# A nanobody against a Rieske domain-containing protein

The target is a Rieske domain-containing protein from Pseudomonadota.

Target sequence: MPLVDVCAVESIAPGGSLAVRAGGHDIALFNVDGALHAIENSCIHAGAALAGGKLCGRIVACPAHGWKFDVTTGALAIAPSIAVRKFAVEIVDGRVLVATGDAV

Starting nanobody, numbered sequentially: QVQLVESGGGSVQAGGSLRLSCAASGVTLEDFDVGWFRQAPGKQREFVAAITDYNGYTYYADSVKGRFTITRDNAKNTMYLQMDSLKPEDTAVYYCNAVYFSGDDKPDRYWGQGTQVTVSS

Co-folded model of the target and the binder:
Amino acid sequence: MPLVDVCAVESIAPGGSLAVRAGGHDIALFNVDGALHAIENSCIHAGAALAGGKLCGRIVACPAHGWKFDVTTGALAIAPSIAVRKFAVEIVDGRVLVATGDAV
Amino acid sequence: QVQLVESGGGSVQAGGSLRLSCAASGVTLEDFDVGWFRQAPGKQREFVAAITDYNGYTYYADSVKGRFTITRDNAKNTMYLQMDSLKPEDTAVYYCNAVYFSGDDKPDRYWGQGTQVTVSS
């Protein structure tokens, strides 16, 4: 499964987020204390974007509906059995690469 | 002391209705994501419905969409689950749940004691 180069690592400050499109997916990137996490940029309700939501630690609040997700797992915080897809992230030469396939 | 107290459970025939209540004390429910879970004998506890803090948006498990309605009455500090068109598979202990996100990684989660719902065919 291909890694897709989506941005420079410095594009996402700690506590920040960025929406990217890679491999046919809308992806939200989050910087949690220097560690990058990628999840589907789609709230469980009607596909509203998660990027740009308030990030407190690893918990993002959807800006449209206020649903809280753990960005490290993609899980809905109130009901962790419900989750958006999580994508693997690698940093190579200052670039953020996202695995858009179902690689384990 | 935070306390969540469920009520309104009972026995009903299939197709009937019940309304569950979850009264809160020691917290203001408007500040919480709140929800209902249920557990049937021999099964894991499963999500039923939730409502967000402040904005009040709702989300339902597929198995209950169109039949159950979650609401929150902030003046009474109480959450409700209206259950219509009940089926025998809805038989379970129903738990209310409240989660507070304080800005750290450890949200505070509280559970009620549960109320039994029995739906007979």
């Amino acid at each position: 499964m291909p890694l897709v180069d989506v941005c420079a690592v410095e594009s996402i400050a700690p506590g920040g987020s960025l929406a990217v499109r890679a491999g046919g997916h809308d992806i939200a990137l989050f910087n949690v204390d220097g560690a990058l996490h990628a999840i589907e940029n789609s709230c469980i309700h009607a596909g509203a974007a998660l990027a740009g939501g308030k990030l407190c630690g690893r918990i993002v609040a959807c800006p449209a509906h206020g649903w809280k997700f753990d960005v490290t797992t993609g899980a809905l915080a109130i009901a962790p059995s419900i989750a958006v897809r999580k994508f693997a992230v690698e940093i190579v030469d200052g670039r953020v690469l996202v695995a858009t396939g179902d690689a384990v | 002391q935070v306390q969540l107290v469920e009520s309104g459970g009972g026995s009903v025939q299939a197709g009937g209705s019940l309304r569950l209540s979850c009264a809160a004390s020691g917290v203001t429910l408007e500040d919480f994501d709140v929800g209902w879970f249920r557990q049937a004998p021999g099964k894991q506890r499963e999500f039923v419905a939730a409502i967000t803090d402040y904005n009040g948006y709702t989300y339902y498990a597929d198995s209950v969409k169109g039949r159950f309605t979650i609401t929150r009455d902030n003046a009474k500090n109480t959450m409700y689950l209206q259950m219509d068109s009940l089926k025998p598979e809805d038989t379970a202990v129903y738990y209310c749940n409240a989660v507070y996100f304080s800005g750290d990684d450890k949200p505070d989660r509280y559970w009620g004691q549960g109320t039994q719902v029995t739906v007979s065919s």

Every structure and outcome here comes from computation, not from an assay.

## Around the target's I78 and W67

How do the binder edits V34M and V99L change binding? They are predicted to boost it. M34 only grazes the target's I78, as valine did. In CDR3, V99 rested on I78 alone, while the longer L99 also reaches the target's A77. Fuller coverage of this nonpolar patch is a plausible cause, though the edits are not tested apart. This design becomes the reference, the best so far, on which the next trial builds.

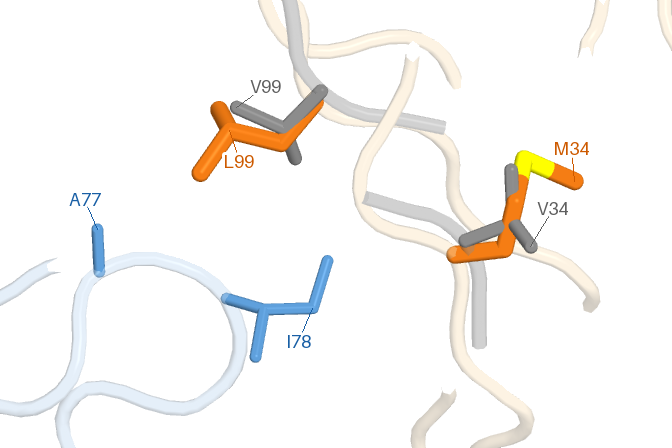
V99L and V34M beside the target's A77 and I78, with old side chains gray, new ones orange and target residues blue. Dashes in these pictures mark polar contacts in a single prediction; the discussion ignores those that don't recur across predictions.

Is F32Y with T52N and P107E affinity-enhancing, affinity-reducing or neutral? Affinity-enhancing, by prediction. In CDR2, N52 keeps threonine's contact with the target's W67, and its amide adds a hydrogen bond to the backbone of the target's H65. Y32 makes no lasting contact, and E107 merely brushes the target's R58. The binder's Y57 also settles against W67. The hydrogen bond may help, but the credit is shared, and all three edits enter the reference.

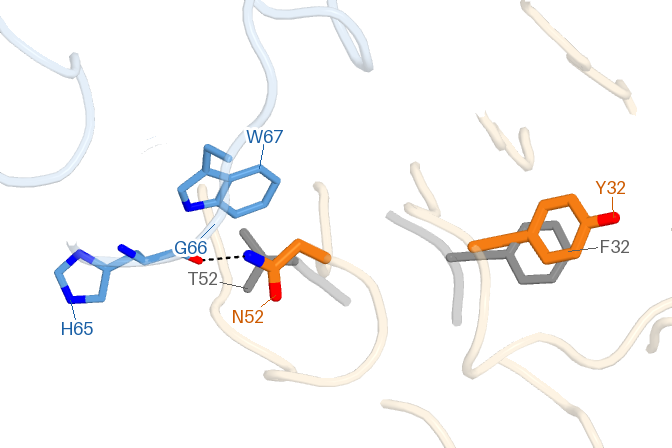
T52N and F32Y, with the target's H65, G66 and W67.

Is N52Q with F101L better than the reference, worse or the same? Worse, as modelled. Q52 retains the hydrogen bond and adds contact with the target's G66. In CDR3, L101 still meets the target's I59 and K68 but misses A77, which phenylalanine reached, and the binder's D105 loses contacts with the target's G57 and R58. The aromatic ring may help seat the whole loop. Neither edit is kept.

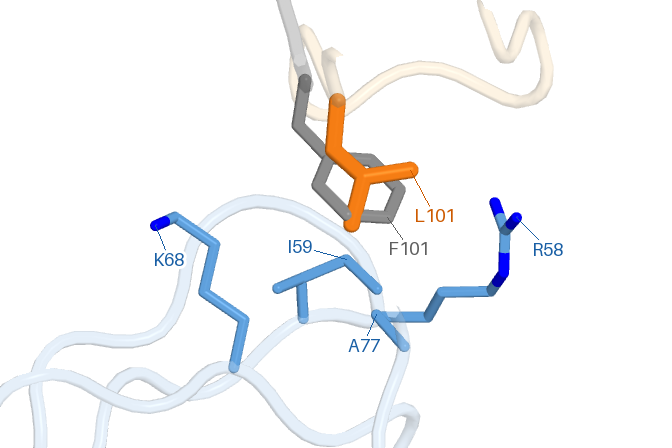
F101L among the target's R58, I59, K68 and A77.

Are L99K and E107A predicted to strengthen or weaken binding? To weaken it. Leucine lay against the target's A77 and I78, whereas lysine hardly meets I78, and its charge probably suits this nonpolar spot poorly. A107 gives up a faint contact with the target's R58, and the binder's D105 loses a backbone hydrogen bond to that arginine. The reference stands.

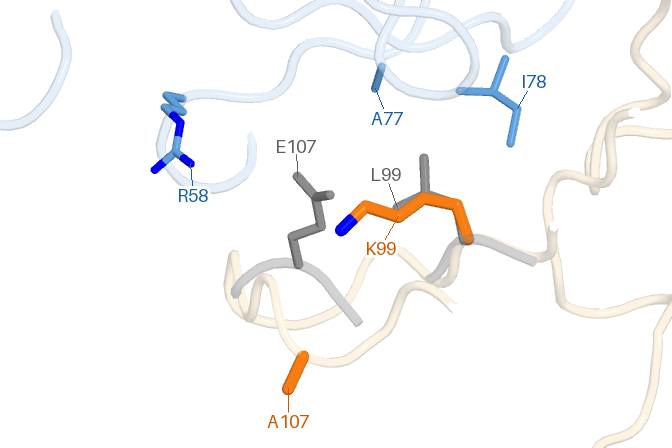
L99K and E107A, with the target's R58, A77 and I78.

## The CDR2 and CDR3 loops

Which way does binding move with N52Y and D105Q? Sharply downward, in the prediction. Y52 lies against the target's G66 and W67 but makes no hydrogen bond to H65. The binder's D105 had a salt bridge and hydrogen bonds to the target's R58, while neutral Q105 contacts only the target's C56. Losing polar anchors in both loops probably explains the drop, and both edits are discarded.

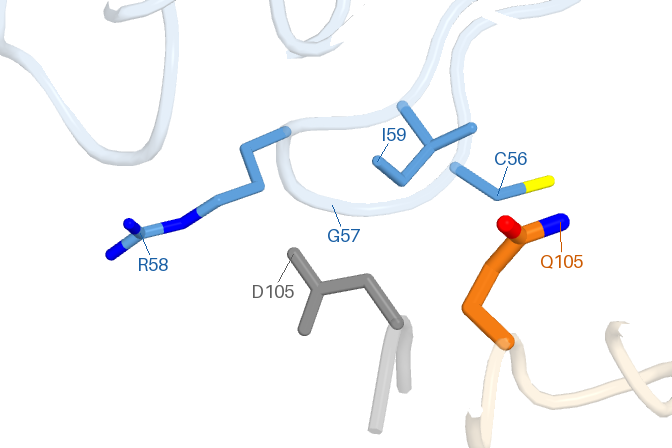
D105Q beside the target's C56, G57, R58 and I59.

Is G56D with Y100S an improvement or a regression? A predicted improvement. Neither binder position holds a lasting contact with the target, before or after, so the contacts do not explain the gain. Both edits join the reference.

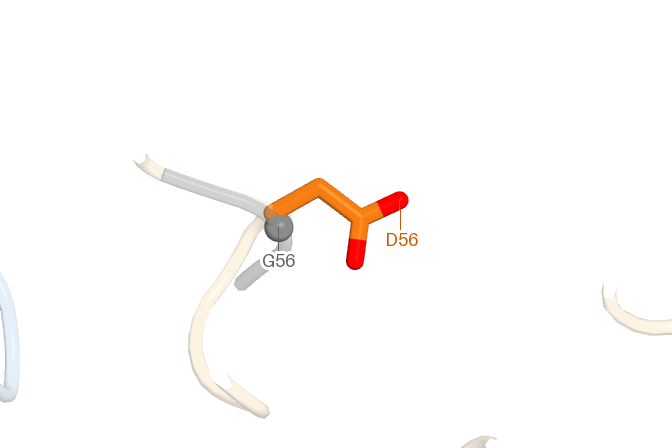
G56D, with no target residue near enough to be drawn.

What do Y59F and D105N do to binding? They are predicted to erode it. Without its hydroxyl, the binder's ring at 59 keeps the target's W67 and I82 but trades I44 for H45 and L76. N105 stays against the target's G57 and R58, yet forms neither the salt bridge nor the hydrogen bonds. Asparagine is close to aspartate in shape, so the missing charge is a reasonable suspect. The reference is unchanged.

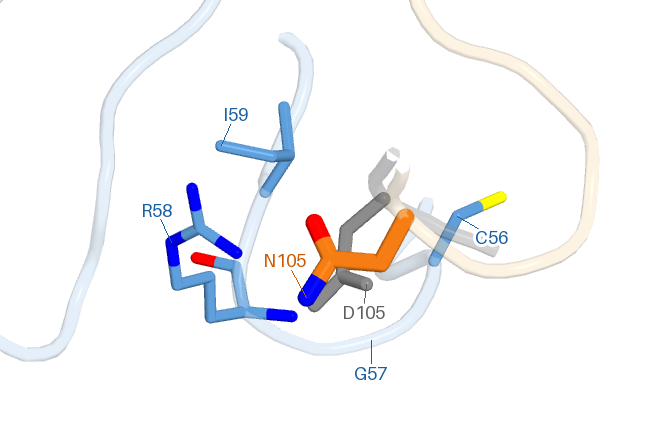
D105N beside the target's C56, G57, R58 and I59.

How should we classify N52W with D104V and D105Y? As strongly affinity-reducing, by prediction. W52 spreads over the target's W67, L76 and I78 but forfeits the hydrogen bond to H65, and the binder's D33, A50 and Y59 each lose a contact, perhaps through crowding. Y105 abandons the target's R58 and hydrogen-bonds to the target's own D33. V104 remains peripheral, like the aspartate before it. None is carried forward.

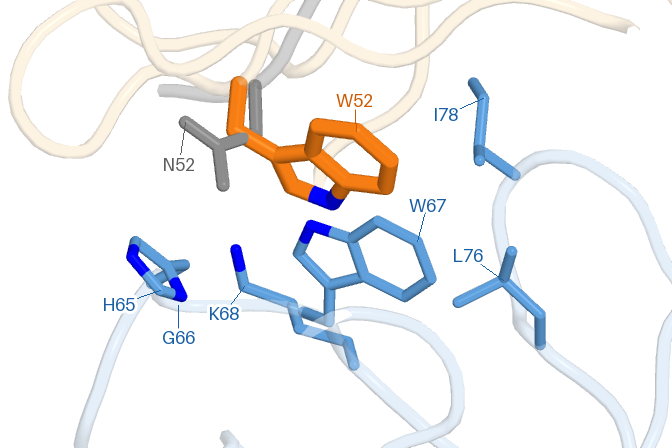
N52W among the target's H65, G66, W67, K68, L76 and I78.

Does Y57A with T58V and Y59N fare better, worse or the same? Worse, as computed. Both smaller replacements for the CDR2 tyrosines still touch the target's W67, but A57 loses the target's H65, and N59 loses I44 and I82. V58 gains a backbone hydrogen bond to the target's H45, which apparently cannot make up for two missing rings. The reference stays.

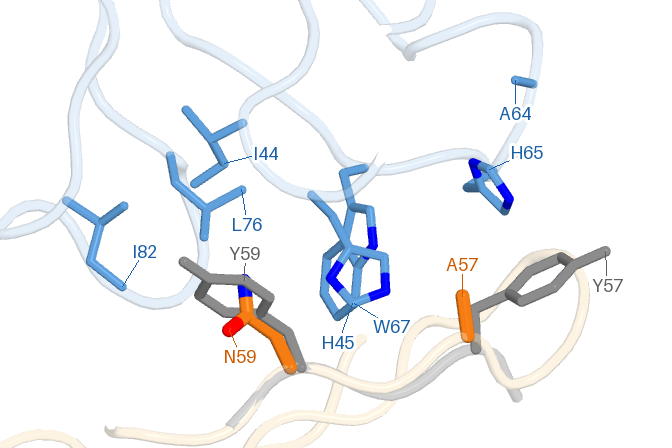
Y59N and Y57A, with the target's I44, H45, H65, W67 and I82.

## CDR1 and the target's K68 and I78

Should we expect D33N, Y59S and F101I to strengthen or weaken binding? The prediction is a large weakening. The binder's D33 and D53 both lose their salt bridges to the target's K68. S59 keeps only the target's W67. I101 gains a backbone hydrogen bond to K68 but loses the target's A77, and the binder's D105 loosens its hold on R58. With losses in all three loops, no single edit can be blamed, and none is kept.

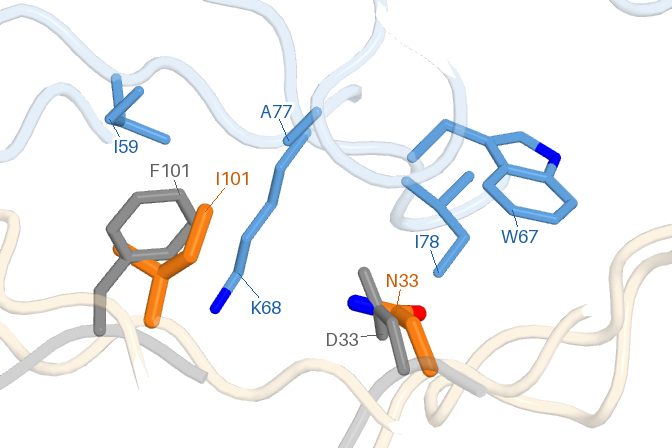
F101I and D33N, with the target's I59, K68, A77 and I78.

Where does binding go with D33N and D105N? Downward, as modelled. Each edit turns an acid into an amide, and each salt bridge disappears. N33 only skims the target's K68 and I78, while N105 leaves the target's R58 for I59. This suggests that charge pairing matters at one or both sites. The reference keeps both aspartates.

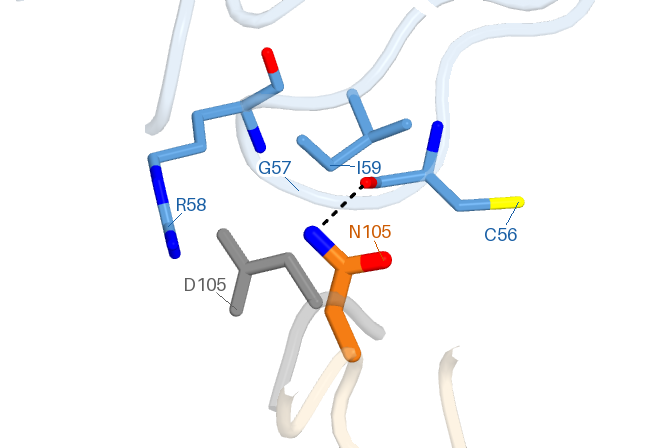
D105N near the target's C56, G57, R58 and I59.

Is G35N with D105W a step forward or back? A large predicted regression. N35 presses on the target's I78, which glycine scarcely reached, while the binder's A50 loses its contact there. W105 rests on the target's C56 and G57 and no longer engages R58. Added bulk seems a poor substitute for the charge pair, and both edits are dropped.

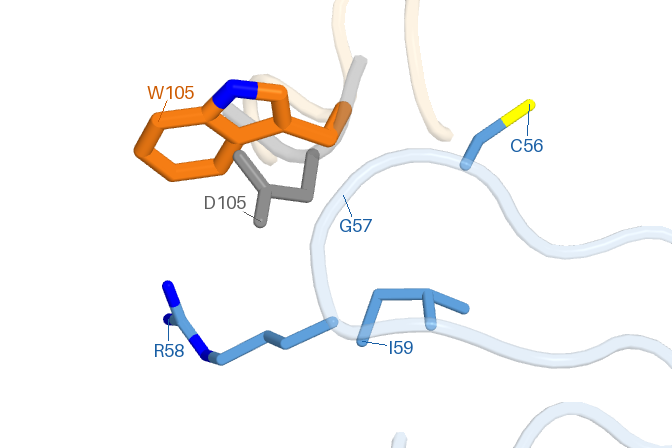
D105W beside the target's C56, G57, R58 and I59.

How is binding affected by D33E, G35L and Y57W? It is predicted to erode severely. The complex cannot be placed with confidence, so there are no new contacts to read. All three edits enlarge residues facing the target: 33 at K68 and I78, 35 near I78, and 57 at H65 and W67. Crowding is possible but remains a guess. The reference holds.

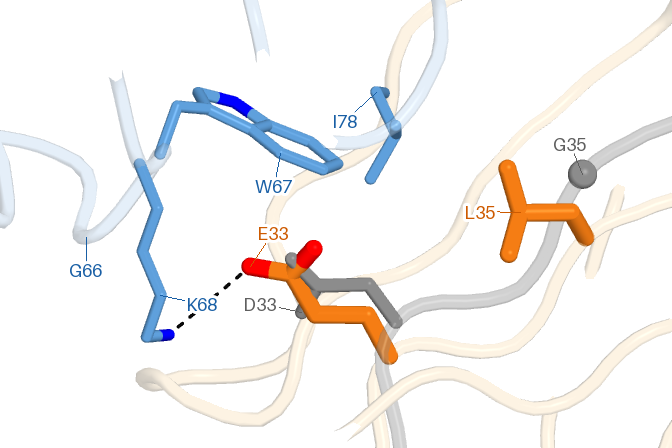
D33E and G35L, with the target's G66, W67, K68 and I78.

## The flanks and centre of the interface

Would you call T58R with R109Y enhancing, reducing or neutral for affinity? Strongly reducing, according to the prediction. The binder's R109 hydrogen-bonded to the backbone of the target's A77 and I78, whereas tyrosine reaches only A77. The arginine at binder position 58 finds no stable partner, where threonine brushed the target's H45 and W67. The binder also shifts: framework residues F37 and F47 move onto the target's P80, losing A79 and I82 respectively. R109 may help fix the orientation. Neither edit is kept.

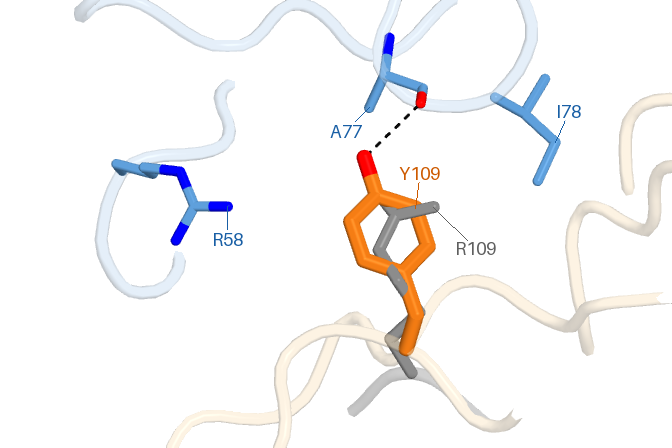
R109Y with the target's R58, A77 and I78, the old binder overlaid on the new pose.

Is Y54H with L99G better, worse or no different? Worse, by prediction. H54 covers the target's H65 and G66 as tyrosine did. G99, lacking a side chain, loses the target's A77 and only grazes I78. The binder's F101 and R109 close in on I78, but F101 leaves the target's I59. As with lysine earlier, losing leucine's packing is the likelier cause. The reference is retained.

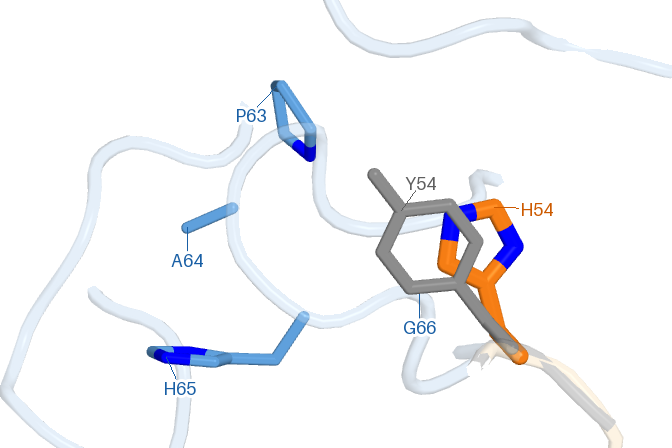
Y54H beside the target's P63, A64, H65 and G66.

Are D33T and G35A predicted to strengthen or weaken binding? Neither; it stays about the same. T33 loses the salt bridge to the target's K68 but still contacts I78, and A35 now sits against I78 too. Either the added methyl offsets the loss or this salt bridge matters little, which makes D33N a less convincing culprit in the earlier declines. With no gain, the reference is unchanged.

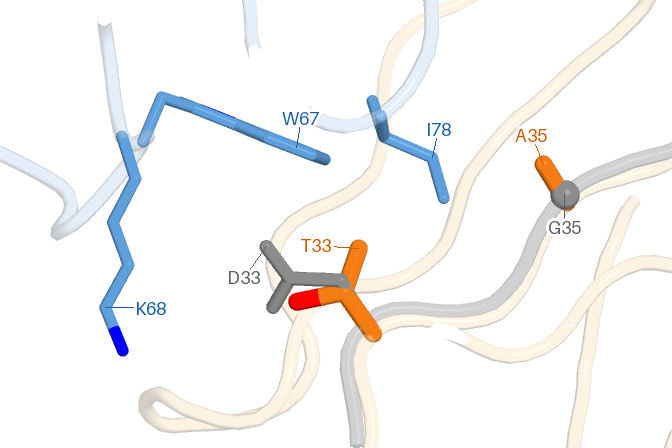
D33T and G35A, with the target's W67, K68 and I78.

In which direction do D104R and R109A take binding? Downward, as computed. A109 cannot make arginine's hydrogen bonds to the backbone of the target's A77 and I78. R104 loses aspartate's faint contacts with the target's C56 and G57. The binder's E107 gains a salt bridge to the target's R58, but D105 loses part of its grip there, suggesting a less favorable seating of CDR3. Both edits are set aside.

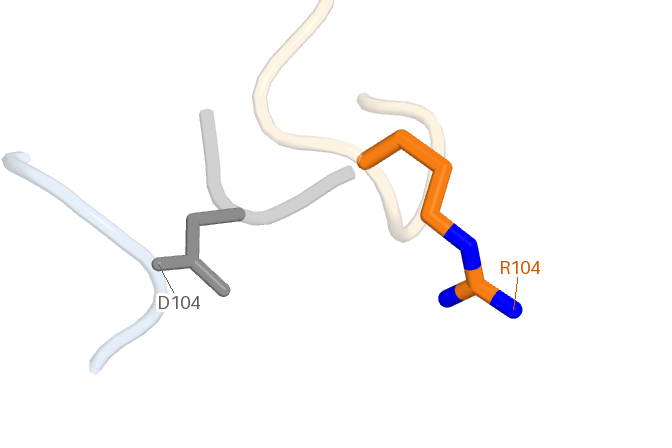
D104R, with the old binder overlaid on the new pose and no target residue near enough to be drawn.

Is Y59R with D105Y an improvement or a regression? A predicted regression. The binder's R59 reaches the target's I44 and W67 but not I82, and it brings a charge to a largely nonpolar patch. Y105 contacts the target's C56 and G57 but leaves R58. Either loss could account for the result, and the reference stays.

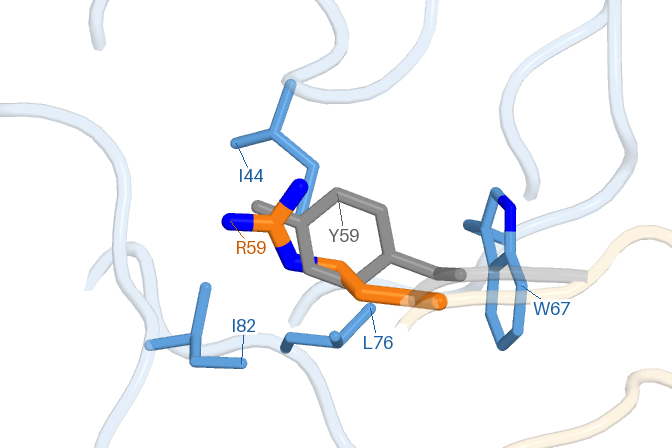
Y59R among the target's I44, W67, L76 and I82.

## What this target wants from a binder

The best design carries F32Y, V34M, T52N, G56D, V99L, Y100S and P107E. It is predicted to bind far better than the starting nanobody, with a confidently modelled interface.

Final sequence: QVQLVESGGGSVQAGGSLRLSCAASGVTLEDYDMGWFRQAPGKQREFVAAINDYNDYTYYADSVKGRFTITRDNAKNTMYLQMDSLKPEDTAVYYCNALSFSGDDKEDRYWGQGTQVTVSS

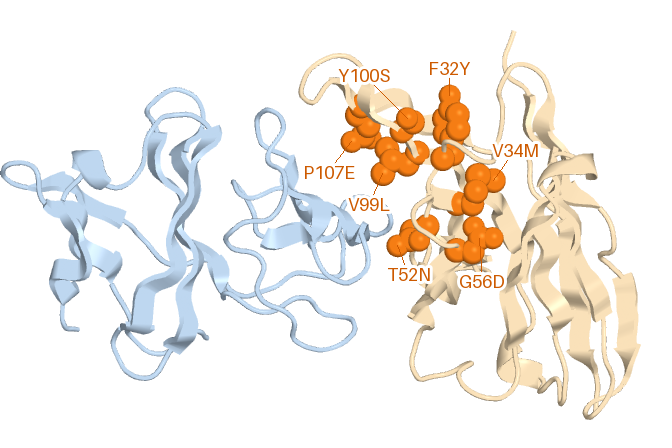
The final complex, with the target pale blue, the binder pale orange and side chains that differ from the start as orange spheres.

Every trial combines edits, so preferences at single positions are inferences. The predictions favor nonpolar and aromatic cover at the centre: the binder's L99 on the target's A77 and I78, F101 on I59, K68 and A77, and tyrosines at 57 and 59 around W67. The binder's A50 also meets W67 and I78, and F37 and F47 cover A79, though these three are never varied.

Around that centre, the predictions favor well-placed polar groups: the binder's N52 bonding to the backbone of H65, R109 to the backbone of A77 and I78, and D105 pairing with the target's R58. Every variant that replaces D105 is predicted to bind more weakly. The binder's D33 and D53 pair with the target's K68, although D33 can give way to threonine at no predicted cost when alanine occupies 35.

The predictions disfavor enlarging N52, going beyond alanine at 35, putting lysine or glycine at 99, removing the rings at 57, 59 or 101, and giving up the charged side chains at 105 and 109.